A binder for this site on the Hpt domain-containing protein from the Vibrio harveyi group has to cover exposed hydrophobic side chains on a mostly helical surface while accommodating the lysines, arginines and glutamates around them. Shielding the first kind from water is generally favorable, but burying the second without a partner is costly.

The target sequence was: MDKSVFERSTGVAFGSDKGMFFRQLAIKSLQAFQDDARQNCFSNKVLAHRLKGIVSTCGADNAVNVCKKIELYDEIMNKHRTKVIFVRLAAQIICELKHNSEE

The starting design, a 92-residue minibinder, was: QNFSKESSERIFKEFDEDMKKAVDANLSVLEKLLNSGVNSPKDREDLKKARDALKRVKEDPSEENVYRFYDAVDSLSSEVKKIYNDGPDRAF

Here is the predicted structure of the unmutated complex.
């Protein structure tokens, strides 16, 4: 994750107390997103819009690009495999948000 | 920083590989329909357009070419579209 983009997007330092609070909110949103993707209750278009919104605000630019690409190829790709990619991408971003600010 | 970029590029690479396989699976289904599953002259013409559009996606996966393929699929008859839409999941 690009910490400078996170700080520009949120207005707070990645390692600050406010930054840690924002990161925890984003993690909860990503975990809820994963649950929705696993339950197959939403179309991949809806899931892509939701994930893109979450990752844009926390500076995961590469994840935004993946979301855009998934949205483009939705009707070519297997719908279940696309949901697996969503869950994996969210898990990666959660891991990066949990990373200790000392690094 | 470096970990984050490398992980995202790995997910991109895996998605691209899956996409190439999906394009080939979709092409295989379209070719099978052209060869054995459809007899209507209109259905054959529409299937040829979809197949050719998907070949262009394989050569150049631009947004324009992808949407042209989607338009070609949307123009298929309901019966042919149903058969096509079921096929790629089994080809994986």
């Amino acid at each position: 994750m690009d910490k400078s983009v996170f700080e520009r997007s949120t207005g707070v330092a990645f390692g600050s107390d406010k930054g840690m609070f924002f990161r925890q909110l984003a993690i909860k949103s990503l975990q809820a997103f994963q649950d929705d993707a696993r339950q197959n209750c939403f179309s991949n278009k809806v899931l892509a819009h939701r994930l893109k919104g979450i990752v844009s605000t926390c500076g995961a630019d590469n994840a935004v690009n993946v979301c855009k690409k998934i949205e483009l190829y939705d009707e070519i790709m297997n719908k279940h495999r696309t949901k697996v990619i969503f869950v994996r991408l969210a898990a990666q971003i959660i891991c990066e948000l949990k990373h200790n600010s000392e690094e | 920083q470096n970990f984050s970029k490398e992980s995202s590029e790995r997910i991109f690479k895996e998605f691209d590989e899956d996409m190439k396989k999906a394009v080939d699976a979709n092409l295989s289904v379209l070719e099978k329909l052209l060869n054995s599953g459809v007899n209507s002259p209109k259905d054959r013409e529409d299937l040829k357009k979809a197949r050719d559009a998907l070949k262009r996606v394989k050569e150049d996966p631009s947004e324009e070419n992808v949407y042209r393929f989607y338009d070609a699929v949307d123009s298929l008859s309901s019966e042919v579209k149903k058969i096509y839409n079921d096929g790629p999941d089994r080809a994986f």

Every structure here, and every gain, loss or tie, was estimated by computation rather than measured. At the start, binder helix 1 laid I11, F15, M19 and A22 along the target from L89 to I76, while its E14, D16 and D18 paired with target R88, K69 and R81, respectively. Binder helix 3 covered target L72 through I76. Each mutant was made from the baseline, the best design up to that point, and compared with it.

A22->L scored below the starting design. In binder helix 1, the alanine had rested against target I76 and M77. Leucine kept M77 but exchanged I76 for N78, while the binder's terminal F92 lost its own contact with N78. The branched side chain may have fitted poorly here, and it was not kept.

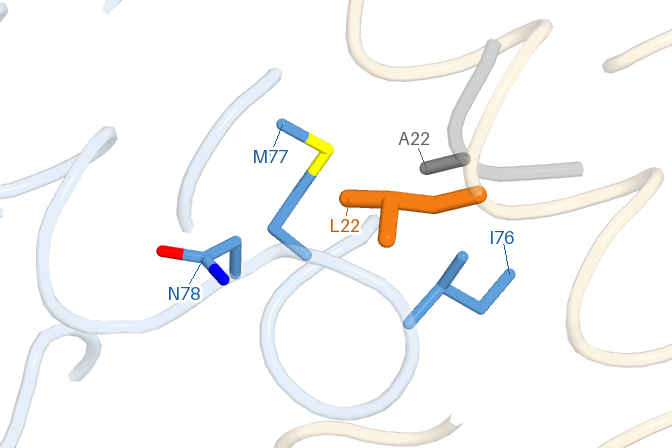
Binder A22->L beside target I76, M77 and N78, with the old side chain in gray, the new one in orange and target residues in blue. Each close-up shows one of several predicted models, with close polar atoms joined by dashes; a bond that most other predictions lack is treated as absent in the text.

F15->A scored about level with the baseline, which stayed in place. The ring had reached from helix 1 to target K69, I70, Y73, M77 and I85, whereas alanine touched only I85. Binder M19, however, picked up target K69 and I70, so this flexible neighbor may have compensated for much of the missing ring.

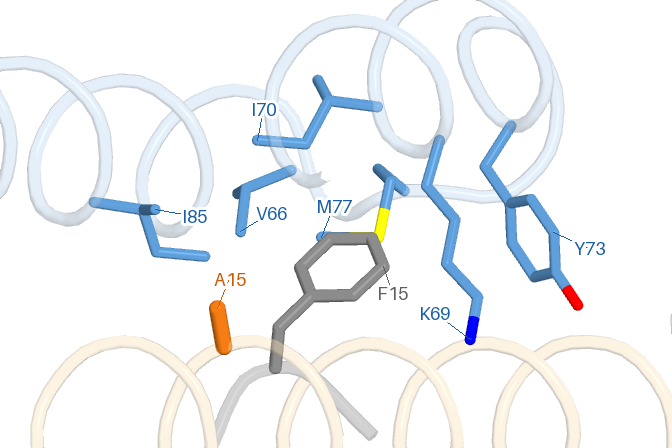
Binder F15->A among target K69, I70, Y73, M77 and I85.

The calculation favored A22->M + F92->D, and the pair became the baseline. Methionine lay against target I76 and M77, as alanine had. At the binder's C terminus, phenylalanine had leaned on target N78 and R81, while aspartate only grazed K79 and H80, and the backbone of binder D89 gained a hydrogen bond to target N78. A better-filled contact or a resettled tail could explain the gain, but neither change was tested alone.

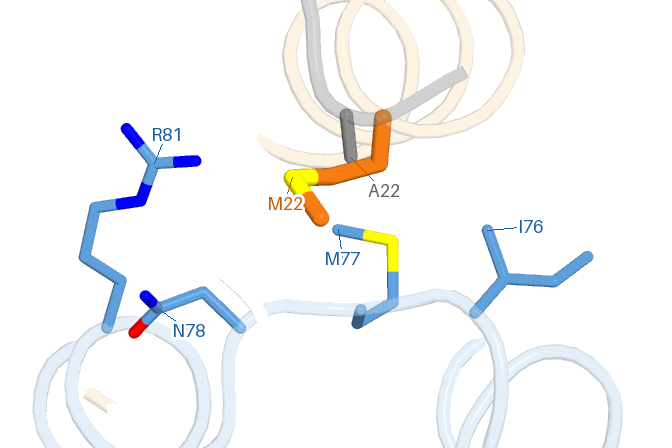
Binder A22->M with target I76, M77, N78 and R81.

V66->I was neither favored nor disfavored, and was left behind. Either side chain at this position in binder helix 3 met target L72 and Y73, so the extra carbon found no new partner. Nearby, binder Y70 lost its hydrogen bond to the target E75 backbone and its contact with I76, at no evident net cost.

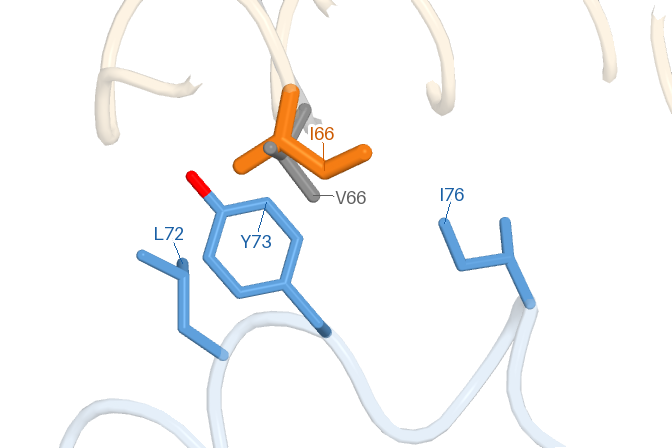
Binder V66->I next to target L72, Y73 and I76.

S8->V was expected to be a stronger binder and was carried forward. Near the start of helix 1, serine had touched only target N62. Valine kept that contact and added A63 and L89. The likely reason for the gain was that a compact hydrocarbon suited these nonpolar neighbors better than a hydroxyl, extending the buried surface.

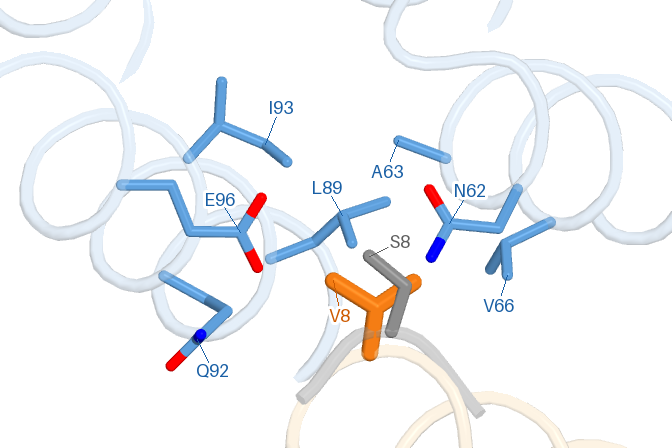
Binder S8->V with surrounding target residues, including N62, A63 and L89.

With F15->I, the design was far less likely to bind, by the model, so phenylalanine stayed. Isoleucine retained target K69, I70 and I85 and added V66, but gave up Y73 and M77. Lost ring contacts could hardly be the whole explanation, since alanine had been tolerated on an earlier baseline. More plausibly, a side chain branched at the beta carbon sat awkwardly between the helices.

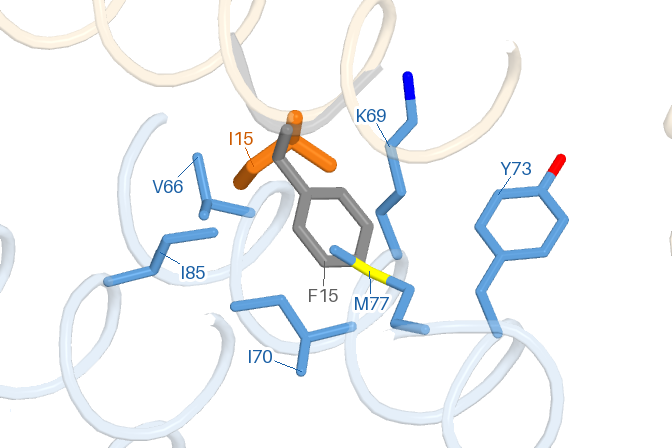
Binder F15->I among target V66, K69, I70, Y73, M77 and I85.

Y67->R left the prediction essentially unchanged and was not adopted. Both residues reached from binder helix 3 to target L72, which suggested that the aliphatic stem of arginine could stand in for the ring there.

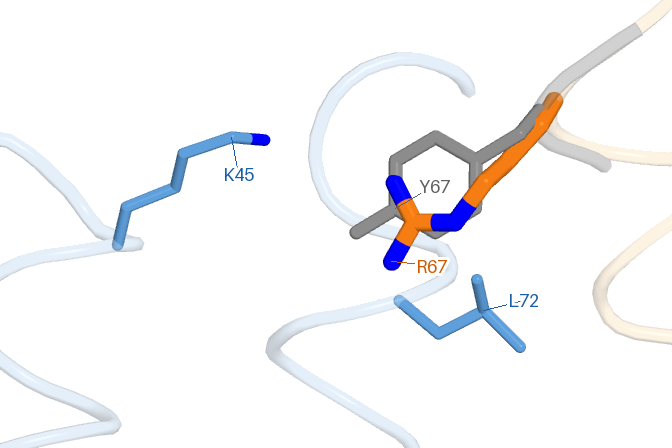
Binder Y67->R with target K45 and L72.

D92->E scored much like the baseline, and aspartate remained. In the baseline structure this terminal residue now rested on target K79, whereas glutamate only brushed N78, K79 and H80. The longer side chain carried the same charge and apparently found no firm partner.

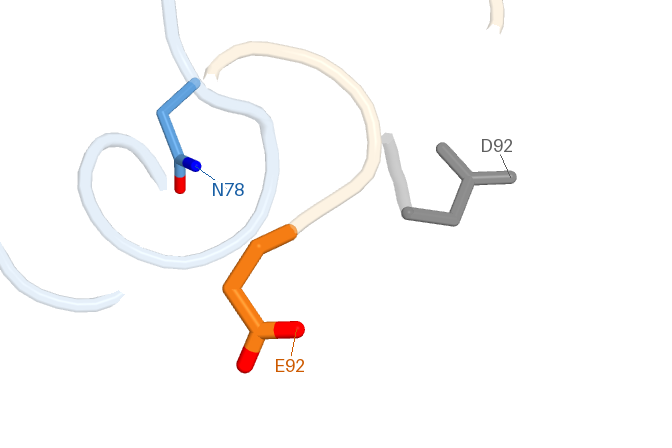
Binder D92->E near target N78, with the old binder superimposed on the new pose.

V8->K + Y70->F was strongly disfavored by the calculation and was dropped. Lysine kept target L89, reached Q92 and formed a salt bridge with E96, but left N62 and A63. On helix 3, removing the tyrosine hydroxyl eliminated hydrogen bonds to the target backbone at L72 and E75, and the ring lost I76 while still touching E75. Either change could have done the damage, and the new salt bridge did not rescue the pair.

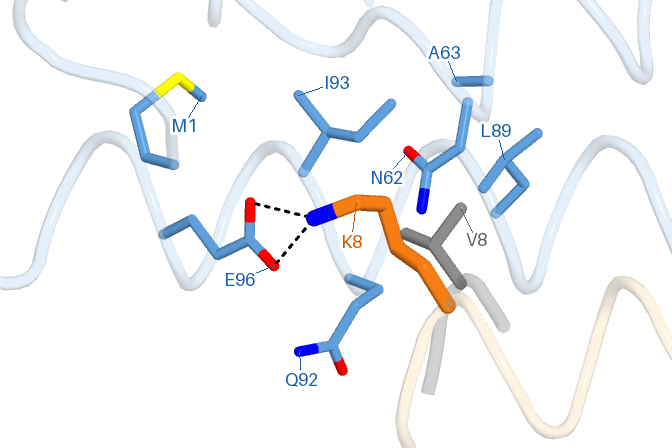
Binder V8->K with target N62, A63, L89, Q92 and E96.

F12->G scored above the baseline and replaced it. The phenylalanine on helix 1 had lain against target V66 and K69, which glycine scarcely reached. The contacts did not explain this result, and glycine usually destabilizes a helix. One possibility was that the bulky ring had hindered the seating of its neighbors.

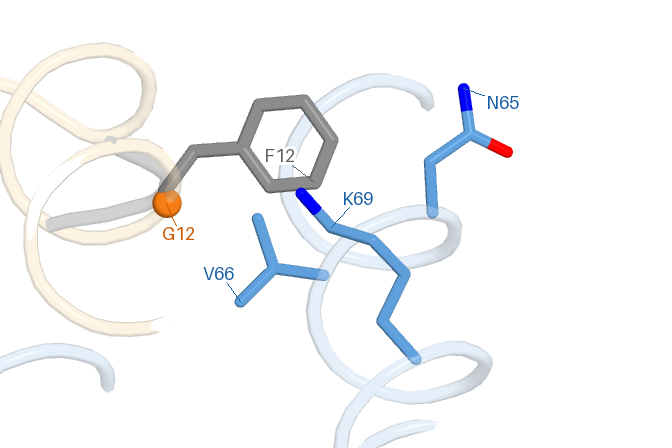
Binder F12->G opposite target N65, V66 and K69.

D18->E + Y70->N was expected to be a weaker binder and was set aside. On helix 1, glutamate preserved the aspartate's contact with target M77 and its salt bridge to R81, and also lay against that arginine. Asparagine still bonded to the target L72 backbone and touched E75, but lost the E75 backbone hydrogen bond and the I76 contact. New hydrogen bonds from binder Y84 and R90 to the target backbone apparently did not make up the difference.

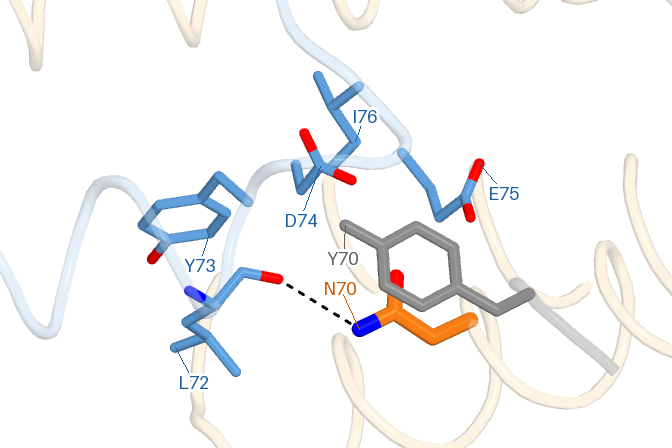
Binder Y70->N alongside target L72, Y73, D74, E75 and I76.

K5->P was about as likely to bind as the baseline, by the model, and was not retained. Neither residue made a lasting contact with the target from the binder's N-terminal loop, so the lost charge and stiffer backbone probably mattered little to the interface.

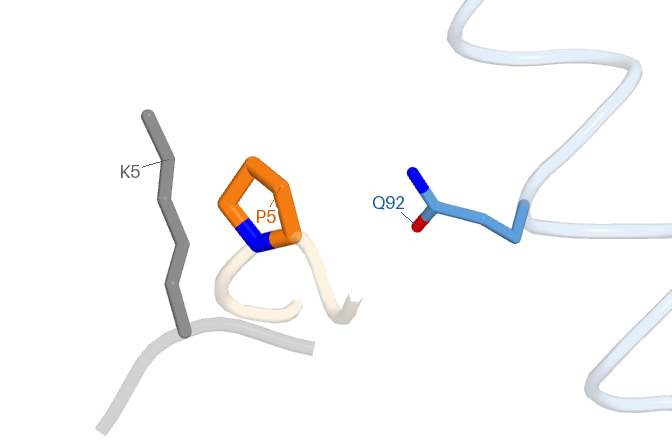
Binder K5->P near target Q92, with the old binder overlaid on the new pose.

The calculation was indifferent to N26->H, so asparagine stayed. From farther along helix 1, both side chains formed a hydrogen bond to the backbone of target I76. Histidine also rested against that residue, but the added contact brought no evident benefit.

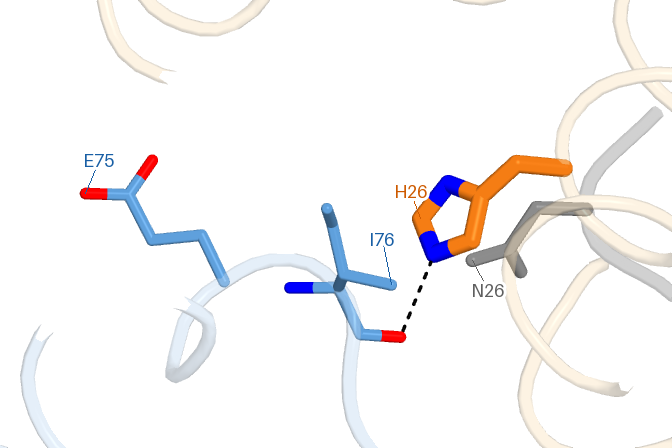
Binder N26->H beside target E75 and I76.

E6->N + S78->P scored on a par with the baseline, and neither change was kept. In the N-terminal loop, asparagine gave up the glutamate's salt bridge to target R88, perhaps cheaply because binder E14 also paired with that arginine. Binder position 78, in helix 4, had no persistent target contact before or after. Proline normally disrupts a helix, so the tie was no assurance that the fold would tolerate it.

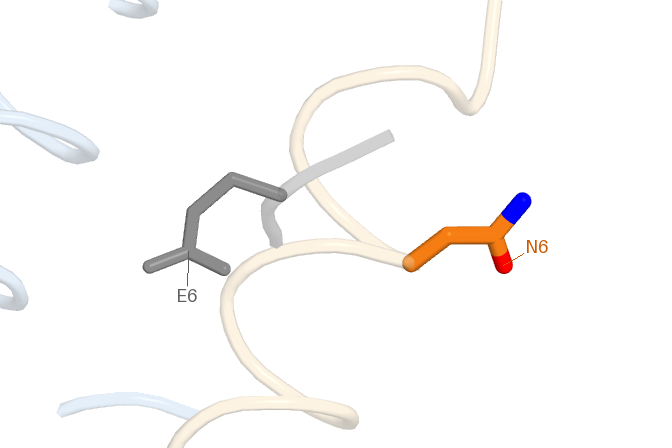
Binder E6->N, with the old binder superimposed on the new pose and no target residue near enough to draw.

D18->E by itself made no appreciable difference to the prediction, and the baseline stood. Either acid touched target M77 and formed the salt bridge with R81. This pointed to Y70->N as the probable source of the loss when the two changes were combined on the same baseline.

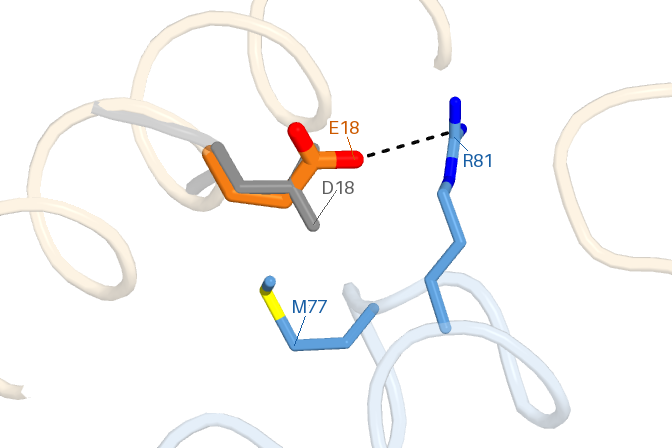
Binder D18->E with target M77 and R81.

V8->L + M22->I scored far below the baseline and was discarded. Leucine held target N62 and A63 but traded L89 for Q92, while isoleucine held I76 and M77 but traded N78 for R81. A helical turn to either side of the isoleucine, binder D18 lost target M77 and its R81 salt bridge, and binder N26 lost its bond to the target I76 backbone. Branching at position 22 may have unsettled this stretch, although the two changes could not be separated.

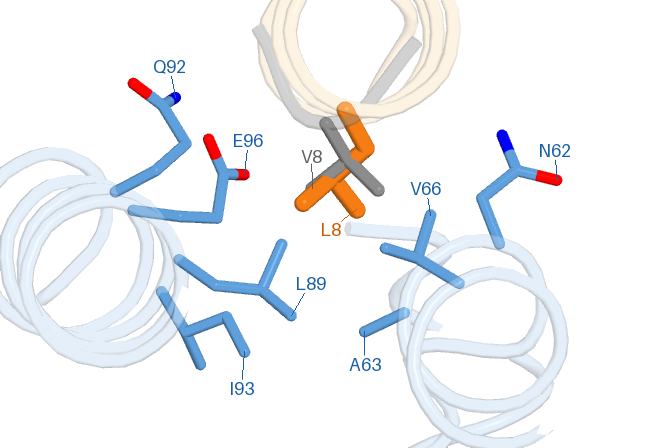
Binder V8->L amid target residues including N62, A63, L89 and Q92.

The best design overall carried S8->V + F12->G + A22->M + F92->D. It scored far above the starting design, and its interface was predicted with confidence.

Its sequence was: QNFSKESVERIGKEFDEDMKKMVDANLSVLEKLLNSGVNSPKDREDLKKARDALKRVKEDPSEENVYRFYDAVDSLSSEVKKIYNDGPDRAD

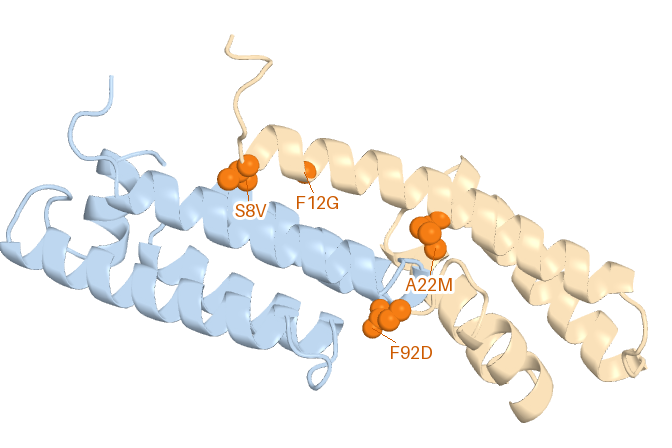
The final complex, with the target in pale blue, the binder in pale orange and the side chains that differ from the start as orange spheres.

For this target, the predictions favored a hydrophobic face on binder helix 1 where shape seemed to count for more than bulk. That meant a compact valine at position 8 against target N62, A63 and L89, glycine over phenylalanine at 12, and methionine at 22 against target I76 and M77, the last supported only together with aspartate at binder position 92. Binder I11, F15 and M19 completed the face, although alanine could replace F15 in the starting design. Alongside them, binder acids at 14, 16 and 18 met target R88, K69 and R81, with either acid serving at 18.

Around target L72 through I76, the favored designs combined nonpolar cover with hydrogen bonds to exposed backbone. The binder could use valine or isoleucine at 66, tyrosine or arginine at 67, and asparagine or histidine at 26, while tyrosine was the best-supported choice at 70. The predictions argued most directly against isoleucine at binder position 15 and leucine at 22. From paired changes, and so with less certainty, they also argued against replacing Y70, placing isoleucine at 22, or lengthening position 8 to lysine or leucine.